Study questions on a nanobody against an SRPBCC domain-containing protein

Target, an SRPBCC domain-containing protein from Bacteroidota: MFQIFHDVDIKASASDIYKMITTEEGLNIWWTTKSSGTPQINQQYNFYFTDDYDWYARVIDCETDKFINFKLEKADKDWISTSLKFEIIPKDTTTNMLRFEHIGWKQANDHFRRTNFCWGQYLAIMKKWLEK

Starting nanobody, with both chains numbered sequentially as shown: QVQLQESGGGLVQPGGSLRLSCAASGSDLSTSNAGWYRQAPGKQREPVAISTLNGVTIYAEPVKGRFTISRDNAQNKVYLQMNSLKPEDTAVYYCWLLDSVLTTSSWGQGTQVTVSS

Modelled complex:
């Protein structure tokens, strides 16, 4: 099993970071074209990009302003049964660290390697937006 | 194979304007974040302007109010309108594209912008 890890320091509140990850408005800023969902255990999120890339995940664990863990139920074949974990860790009075993990990859193939780099770039977009 | 072709750079006087263009091929801009980075001599490449796939725009602080990013998804092009140019804007400007569907991140070859009297 292979995992992607990114730690990103963000000069923003835990609540603002959590909203970027859990709300339609937030997800649509840095990642998805459209989205829906509620950050409650066992609720389903939609992560829509195009009609051909219309993905679904289930919240398997979460706590407001602290973390959320999504398990992919419909996605690219390499993403199915993987999880996206977001954890917000206080660093100081103005900065939180966003710890991101994409876990459960069966192979460290070319798709895995490219996804690893793309995740870093997507999270950088979230950081830049929040720090504006 | 994703390819990005910039144009529109050149020499301009302080206070002048330039419009950069980037033509993308091998990728669908409608599923991509796109933008412009720049690199001045002896400095690291830095973000200038980003247009997300949902049309959200993000600007670096030094260029806010002077630069405008736009996109034409039908023609697969990204633009940077650069107004009120300053000598500090002198750099090579790179088109950048992040396509999550293709799982690709790509850079153009760069276009030189020089602002001097």
């Amino acid at each position: 099993m292979f995992q992607i890890f990114h730690d990103v320091d963000i000069k923003a509140s835990a609540s603002d970071i959590y909203k970027m990850i859990t709300t339609e408005e937030g997800l649509n800023i840095w990642w998805t074209t459209k989205s829906s969902g509620t950050p409650q255990i066992n609720q389903q999120y939609n992560f829509y990009f195009t009609d051909d890339y219309d993905w679904y995940a289930r919240v398997i664990d979460c706590e407001t302003d602290k973390f959320i863990n999504f398990k992919l139920e419909k996605a690219d074949k390499d993403w199915i049964s993987t999880s996206l974990k977001f954890e917000i860790i206080p660093k100081d009075t103005t900065t939180n660290m966003l710890r991101f993990e994409h876990i459960g990859w069966k192979q460290a193939n070319d798709h895995f390697r490219r996804t690893n780099f793309c995740w870093g770039q997507y999270l950088a977009i979230m950081k830049k937006w929040l720090e504006k | 194979q994703v390819q990005l072709q910039e144009s529109g750079g050149g020499l301009v006087q302080p206070g002048g304007s330039l419009r950069l263009s980037c033509a993308a091929s091998g990728s669908d801009l409608s599923t991509s974040n796109a933008g412009w980075y720049r690199q001045a001599p002896g400095k690291q490449r830095e973000p200038v302007a980003i247009s997300t796939l949902n049309g959200v725009t993000i600007y670096a602080e030094p260029v806010k109010g002077r630069f405008t990013i736009s996109r034409d998804n039908a023609q697969n092009k990204v633009y940077l309108q650069m107004n009120s140019l300053k000598p500090e804007d002198t750099a090579v400007y790179y088109c950048w594209l992040l396509d999550s569907v293709l799982t690709t991140s790509s850079w153009g070859q760069g276009t030189q912008v020089t602002v001097s009297s």

The binding effects described here, like the structures, are computed by structure-based prediction; none has been measured.

Trial 1. The starting design is the first incumbent. In its third binding loop, CDR3, Asp99 comes only marginally near the target's Tyr122. The substitution is Asp99 to Leu, which trades a negative charge for a greasy side chain of similar size. How does binding respond? Prediction: predicted affinity falls by a large margin, and the incumbent stays. The model finds no reliable placement for Leu99. Asp99 touches so little that the contacts don't explain a loss of this size.

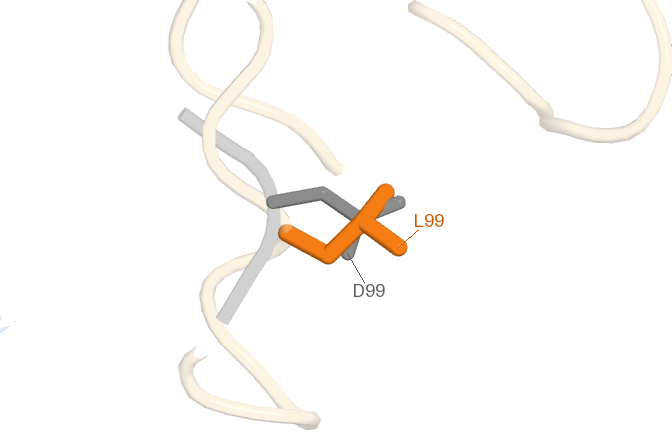
Asp99 to Leu in close-up, with the old side chain in gray and the new one in orange; no target residue, which would be blue, is close enough to be drawn. Only one of the repeated predictions is pictured each time, with dashes for its possible hydrogen bonds; the discussion ignores those that don't recur across predictions.

Trial 2. Also in CDR3, the binder's Ser105 rests against the target's Phe117 and hydrogen-bonds to its Gln121. The substitution is Ser105 to Gly, which leaves no side chain at all. Does the interface depend on this small residue? Prediction: the substitution is predicted to diminish binding greatly, so the incumbent is kept. Gly105 has no dependable modelled position. A likely reason is that glycine has no side chain with which to replace the hydrogen bond to Gln121.

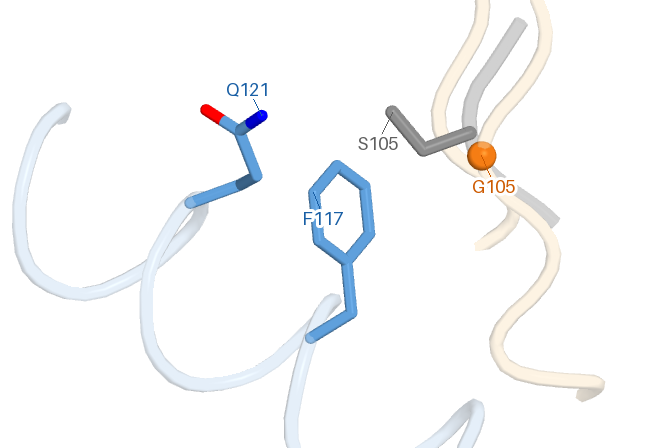
Ser105 to Gly, shown with target residues Phe117 and Gln121.

Trial 3. Leu98 of CDR3 lies against the target's Cys118, Gln121 and Tyr122. The substitution is Leu98 to Ile, a side chain with the same atoms and the same greasy character, but branched closer to the backbone. Is greasiness enough here, or does shape count? Prediction: the modelled interface deteriorates, plainly though not drastically, and the incumbent holds. No trustworthy pose emerges for Ile98. Since size and polarity are matched, the change of shape is the probable cause.

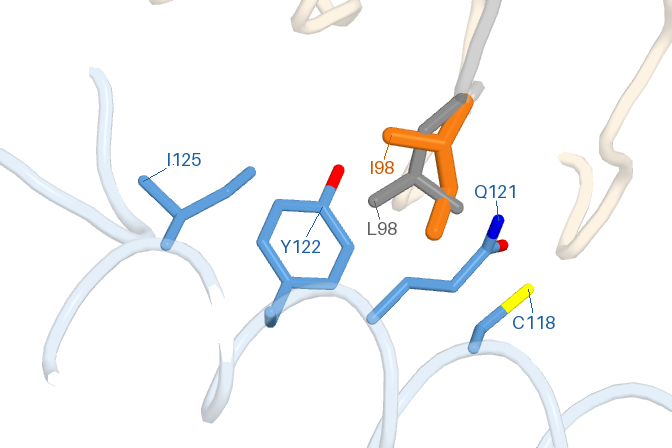
Leu98 to Ile, shown with target residues Cys118, Gln121, Tyr122 and Ile125.

Trial 4. Four substitutions arrive together: Asn33 to Phe in CDR1, Val56 to Glu in CDR2, and Ser100 to Ala and Thr103 to Gly in CDR3. In the incumbent, Asn33 contacts the target's Ile125, and Val56 contacts Ile29 and Trp129. Ser100 hydrogen-bonds to Tyr122 through both its backbone and its side chain, while Thr103 meets His111, Arg114 and Thr115. What is the net effect? Prediction: it is negative, a plain loss, and the incumbent remains. Phe33 gains contact with Ile29, Trp30 and Tyr122 while keeping Ile125. Against that, Glu56 loses Ile29, Ala100 keeps only the backbone hydrogen bond, and Gly103 has just slight contacts. The binder's Asn54 also loses its hydrogen bonds to the backbone of Thr32 and Thr33. The trial can't say which substitution is to blame.

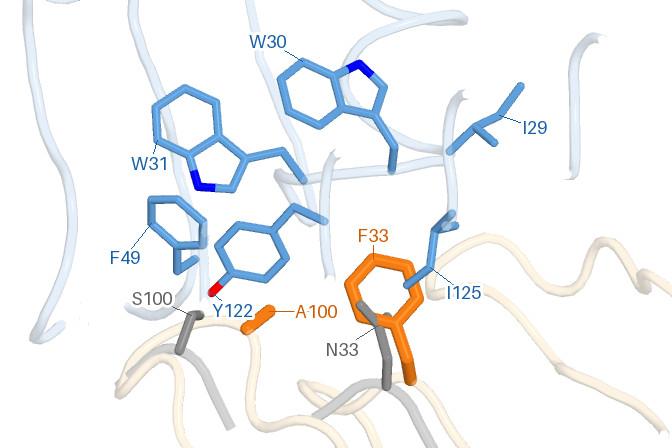
Asn33 to Phe and Ser100 to Ala, shown with target residues Ile29, Trp30, Trp31, Phe49, Tyr122 and Ile125.

Trial 5. Ile58 in CDR2 contacts the target's Lys128 and Trp129. The substitution is Ile58 to Leu, again a swap between greasy side chains of equal size. Does it matter? Prediction: predicted affinity rises by a large margin, and the design with Leu58 becomes the incumbent. Leu58 touches the same two residues, while the binder's framework residue Pro47 loses its contact with Lys128. The contact list therefore doesn't explain the gain; a better fit of shape is possible but not shown.

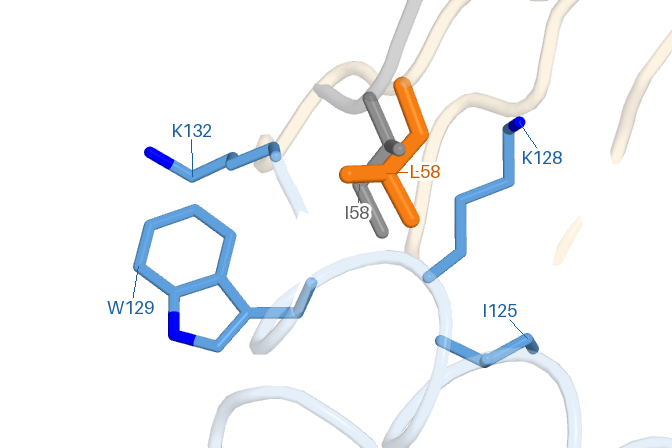
Ile58 to Leu, shown with target residues Ile125, Lys128, Trp129 and Lys132.

Trial 6. Asp99 returns, still only marginally near Tyr122. This time the substitution is Asp99 to Asn, which keeps the size and polarity but removes the charge. Is that gentler change tolerated? Prediction: no; the predicted effect is strongly negative, and the incumbent is unchanged. Asn99 has the same faint contact with Tyr122 as Asp99 had, so nothing at the interface accounts for the drop.

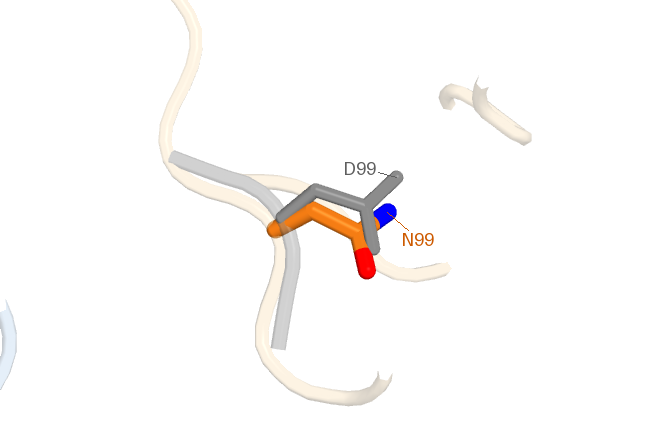
Asp99 to Asn; no target residue is close enough to be drawn.

Trial 7. Asn33 in CDR1 touches the target's Ile125. The substitution is Asn33 to Asp, nearly identical in size but negatively charged. What does the charge do? Prediction: it is predicted to diminish binding severely, leaving the incumbent in place. Asp33 still touches Ile125, and the binder's Ser100 even gains contact with Tyr122. The likely cost is a charge held against a greasy isoleucine.

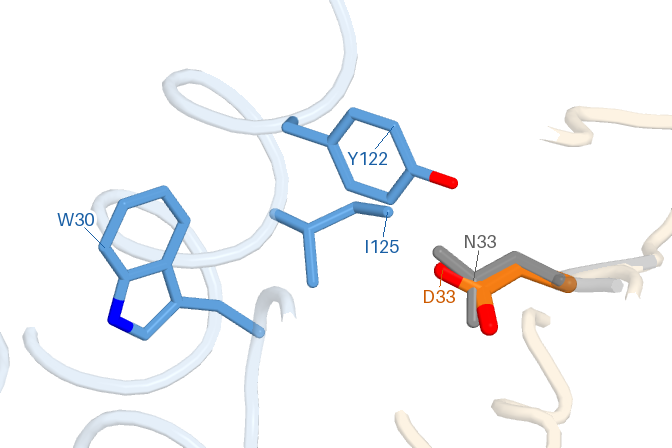
Asn33 to Asp, shown with target residues Trp30, Tyr122 and Ile125.

Trial 8. Leu53 in CDR2 lies against the target's Thr33. The substitution is Leu53 to Val, which is slightly smaller and still greasy. How sensitive is this spot to size? Prediction: predicted affinity is essentially unchanged, and the incumbent is retained. Val53 has only a slight contact with Thr33. Elsewhere the binder's Val101 gains Phe49, while Asn33 loses Ile125. Keeping a greasy side chain may be why the smaller residue is tolerated.

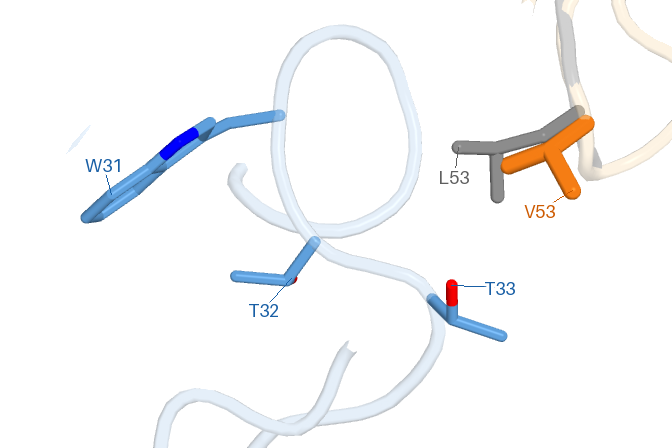
Leu53 to Val, shown with target residues Trp31, Thr32 and Thr33.

Trial 9. Another set of four: Tyr59 to Leu in CDR2, with Asp99 to Glu, Ser100 to Asn and Ser105 to Tyr in CDR3. Tyr59 is only faintly in contact with the target's Lys128, and Asp99 with Tyr122. Ser100 touches Phe49 and hydrogen-bonds to Tyr122; Ser105 contacts Phe117 and hydrogen-bonds to Gln121. Can the loop absorb larger side chains? Prediction: the modelled interface deteriorates badly, and the incumbent stands. None of the four new residues can be placed with confidence. Added bulk at three CDR3 positions may be part of the problem, but the trial doesn't separate the substitutions.

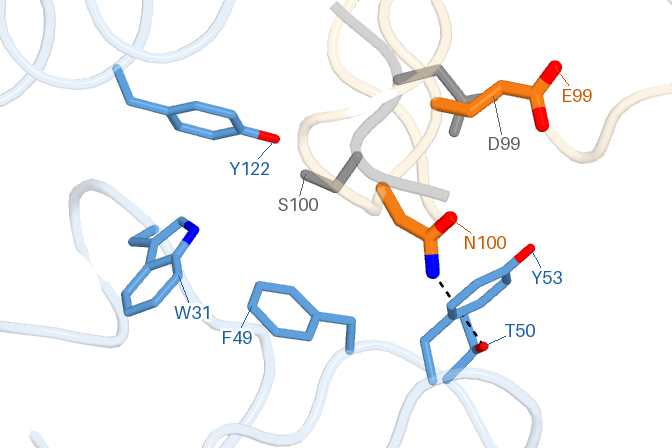
Ser100 to Asn and Asp99 to Glu, shown with target residues Trp31, Phe49, Thr50, Tyr53 and Tyr122.

Trial 10. Leu102 of CDR3 makes only a slight contact with the target's Arg114. The substitution is Leu102 to Asp, placing a negative charge near a positive one. Does the pairing pay? Prediction: predicted affinity falls steeply, and the incumbent survives. Asp102 is not modelled against Arg114 at all; it has a slight contact with Tyr53 instead, and the neighboring Thr103 loses its own contact with Arg114. These small shifts don't fully explain so large a loss.

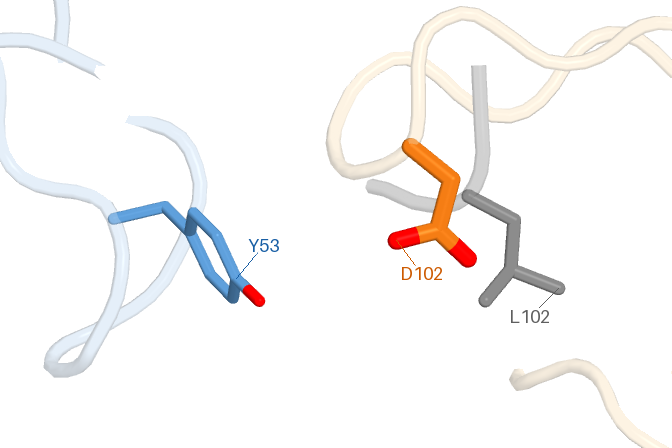
Leu102 to Asp, shown with target residue Tyr53.

Trial 11. Position 33 is tried again, with Asn33 still resting on Ile125. The substitution is Asn33 to His, a larger, aromatic side chain that remains polar. Is it an improvement? Prediction: yes; it is predicted to boost binding, a clear gain, and the design with His33 becomes the incumbent. The His33 side chain hydrogen-bonds to the backbone of Trp30 and contacts both Trp30 and Ile125. Leu53 gains Thr32, the backbone of Asp99 gains a hydrogen bond to Tyr122, and the Ser100 side chain now bonds to the backbone of Trp31 instead of to Tyr122. Trp96 loses Gln121, and Thr103 loses His111. Histidine probably helps by being both aromatic and polar.

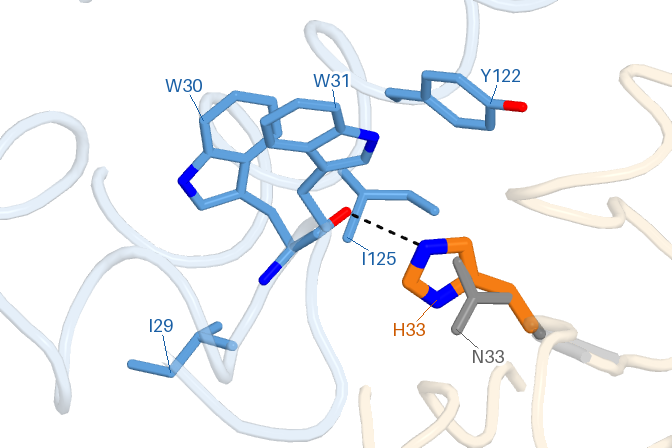
Asn33 to His, shown with target residues Ile29, Trp30, Trp31, Tyr122 and Ile125.

Trial 12. In the new incumbent, Leu53 lies against the target's Trp31 and Thr32. The substitution is Leu53 to Pro, a compact and rigid residue. Does the CDR2 loop accept it? Prediction: the predicted effect is heavily negative, and the incumbent stays. Pro53 has no lasting contact with the target. His33 exchanges Trp30 for Tyr122, and the hydrogen bonds from Asp99 to Tyr122 and from Ser100 to Trp31 vanish, although Thr31 gains Thr50 and Val56 gains Ile29. Proline's smaller, stiffer side chain is a plausible cause.

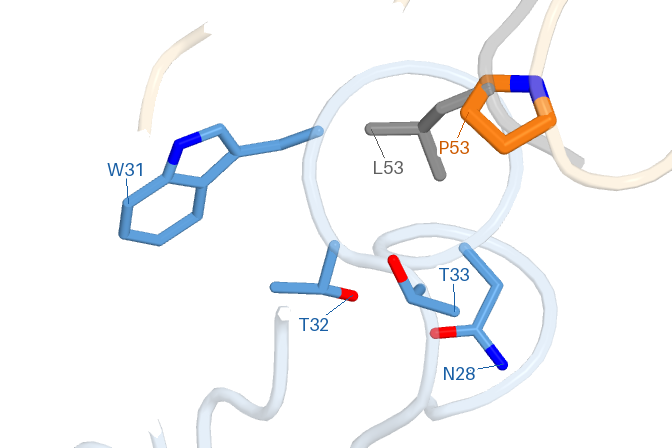
Leu53 to Pro, shown with target residues Asn28, Trp31, Thr32 and Thr33.

Trial 13. Asn54 in CDR2 uses its side chain to hydrogen-bond to the backbone of the target's Asn28, Thr32 and Thr33, and also touches Thr33. The substitution is Asn54 to Asp, similar in size but negatively charged. Do the hydrogen bonds survive? Prediction: predicted affinity drops sharply, and the incumbent is kept. Asp54 merely touches Asn28, with all three hydrogen bonds gone. Thr103 also loses a backbone hydrogen bond to Arg114, while Val56 gains Trp129. The added charge probably suits this spot poorly.

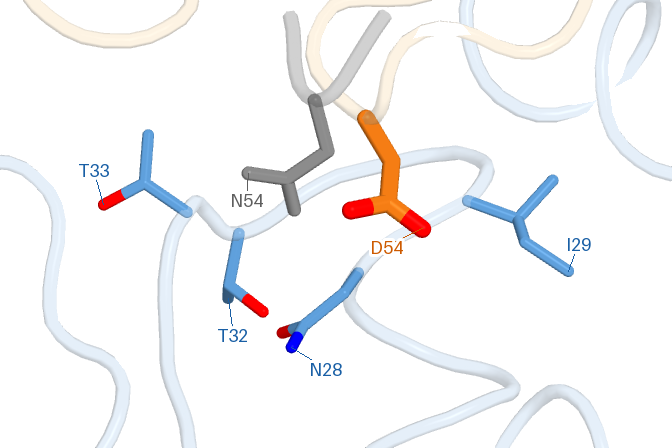
Asn54 to Asp, shown with target residues Asn28, Ile29, Thr32 and Thr33.

Trial 14. Four substitutions combine: Ser30 to Arg in CDR1, Asn54 to Ser in CDR2, and Asp99 to Asn and Ser105 to Glu in CDR3. Ser30 is only marginally near Thr33, and Asn54 makes the three hydrogen bonds just described. Asp99 bonds to Tyr122 through its backbone, and Ser105 contacts Phe117 and hydrogen-bonds to Gln121. Where does the balance fall? Prediction: the modelled interface improves, a clear gain, and this design becomes the incumbent. Arg30 reaches Thr50. Ser54 keeps only the hydrogen bond to Asn28, while Asn99 and Glu105 preserve the contacts of the residues they replace. His33 gains Tyr122, Val56 gains Ile29, and Thr103 gains a hydrogen bond to Thr115. The credit can't be divided among the four.

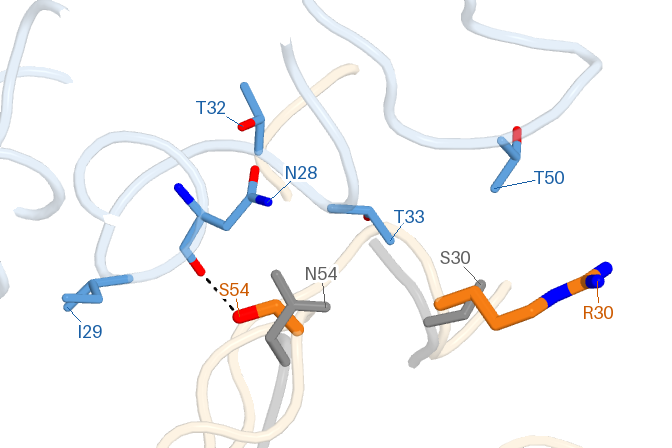
Asn54 to Ser and Ser30 to Arg, shown with target residues Asn28, Ile29, Thr32, Thr33 and Thr50.

Trial 15. Leu98 still lies against Cys118, Gln121 and Tyr122. The substitution is Leu98 to Glu, longer and negatively charged. Can a charged chain serve here? Prediction: it is predicted to diminish binding drastically, and the incumbent remains. Glu98 touches the same three residues, yet His33 loses Trp30, and Ser100 loses its bond to the backbone of Trp31. The hydrogen bond to Tyr122 passes from the backbone of Asn99 to that of Ser100. A charge in a spot that suits a greasy side chain is the likely penalty.

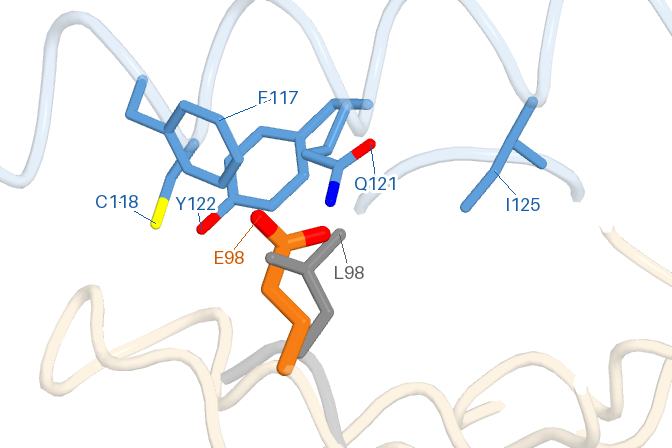
Leu98 to Glu, shown with target residues Phe117, Cys118, Gln121, Tyr122 and Ile125.

Trial 16. The substitutions are Thr31 to Arg in CDR1, Thr52 to Asp and Leu53 to Asp in CDR2, and Leu98 to Val in CDR3. Thr31 touches the target's Tyr53, and the Thr52 side chain contacts Ile29 and hydrogen-bonds to its backbone. Leu53 meets Trp31, Thr32 and Phe49, and Leu98 keeps its three contacts. What follows? Prediction: predicted affinity collapses, and the incumbent is unchanged. The model places none of the four new residues reliably. Two new negative charges in CDR2 may contribute, but the causes can't be separated.

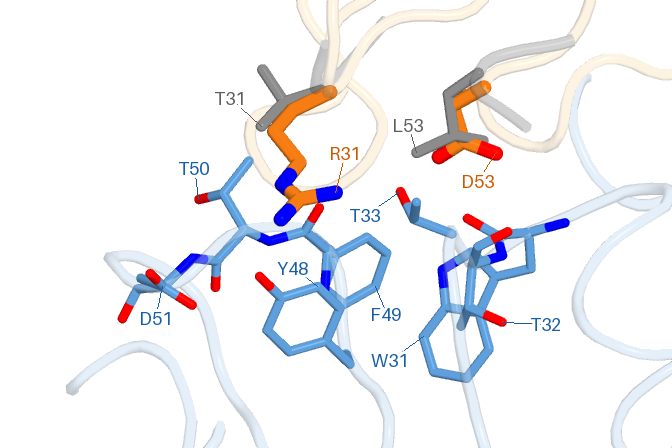
Thr31 to Arg and Leu53 to Asp, with the variant laid onto the earlier design's pose, shown with target residues Trp31, Thr32, Thr33, Tyr48, Phe49, Thr50 and Asp51.

The best design overall is the one from trial 14, which also carries Leu58 and His33. Its predicted affinity is far above that of the starting design.

Final nanobody: QVQLQESGGGLVQPGGSLRLSCAASGSDLRTSHAGWYRQAPGKQREPVAISTLSGVTLYAEPVKGRFTISRDNAQNKVYLQMNSLKPEDTAVYYCWLLNSVLTTESWGQGTQVTVSS

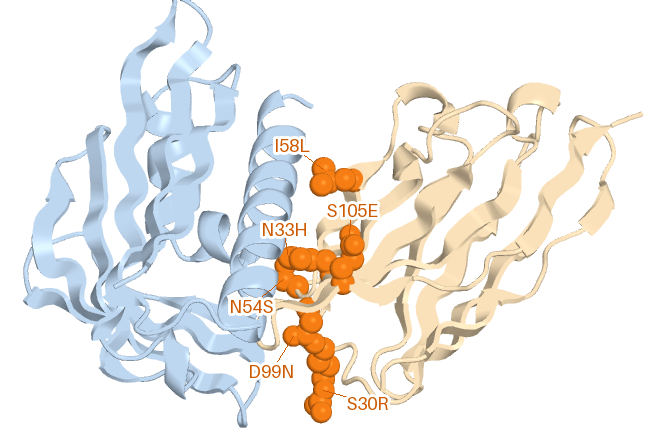
The whole final complex, with the target in pale blue, the binder in pale orange and the side chains that differ from the start as orange spheres.

What does this target want from a binder? The predictions favor leucine at position 98, against Cys118, Gln121 and Tyr122: isoleucine costs binding and glutamate costs far more. At 58, beside Lys128 and Trp129, leucine is favored over isoleucine. Position 53 wants a greasy side chain; leucine and valine score alike, while proline does badly.

Position 33 favors histidine, which can touch Trp30 and Ile125 and also hydrogen-bond. Aspartate is poor there, and phenylalanine was tried only in a group. Position 54 appears to want a small, uncharged polar residue facing Asn28; serine is accepted, though only as part of a set. Position 105 needs a side chain that reaches Gln121, as serine and glutamate both do and glycine cannot.

Position 99 calls for caution. Asparagine alone is predicted to hurt, yet it sits in the best design among other changes, so its effect may depend on its surroundings. Arg30 is likewise untested alone.

Above all, the predictions advise against new negative charge at 33, 54, 98 and 102. Glu105 shows that this is a rule about particular positions, not the whole surface.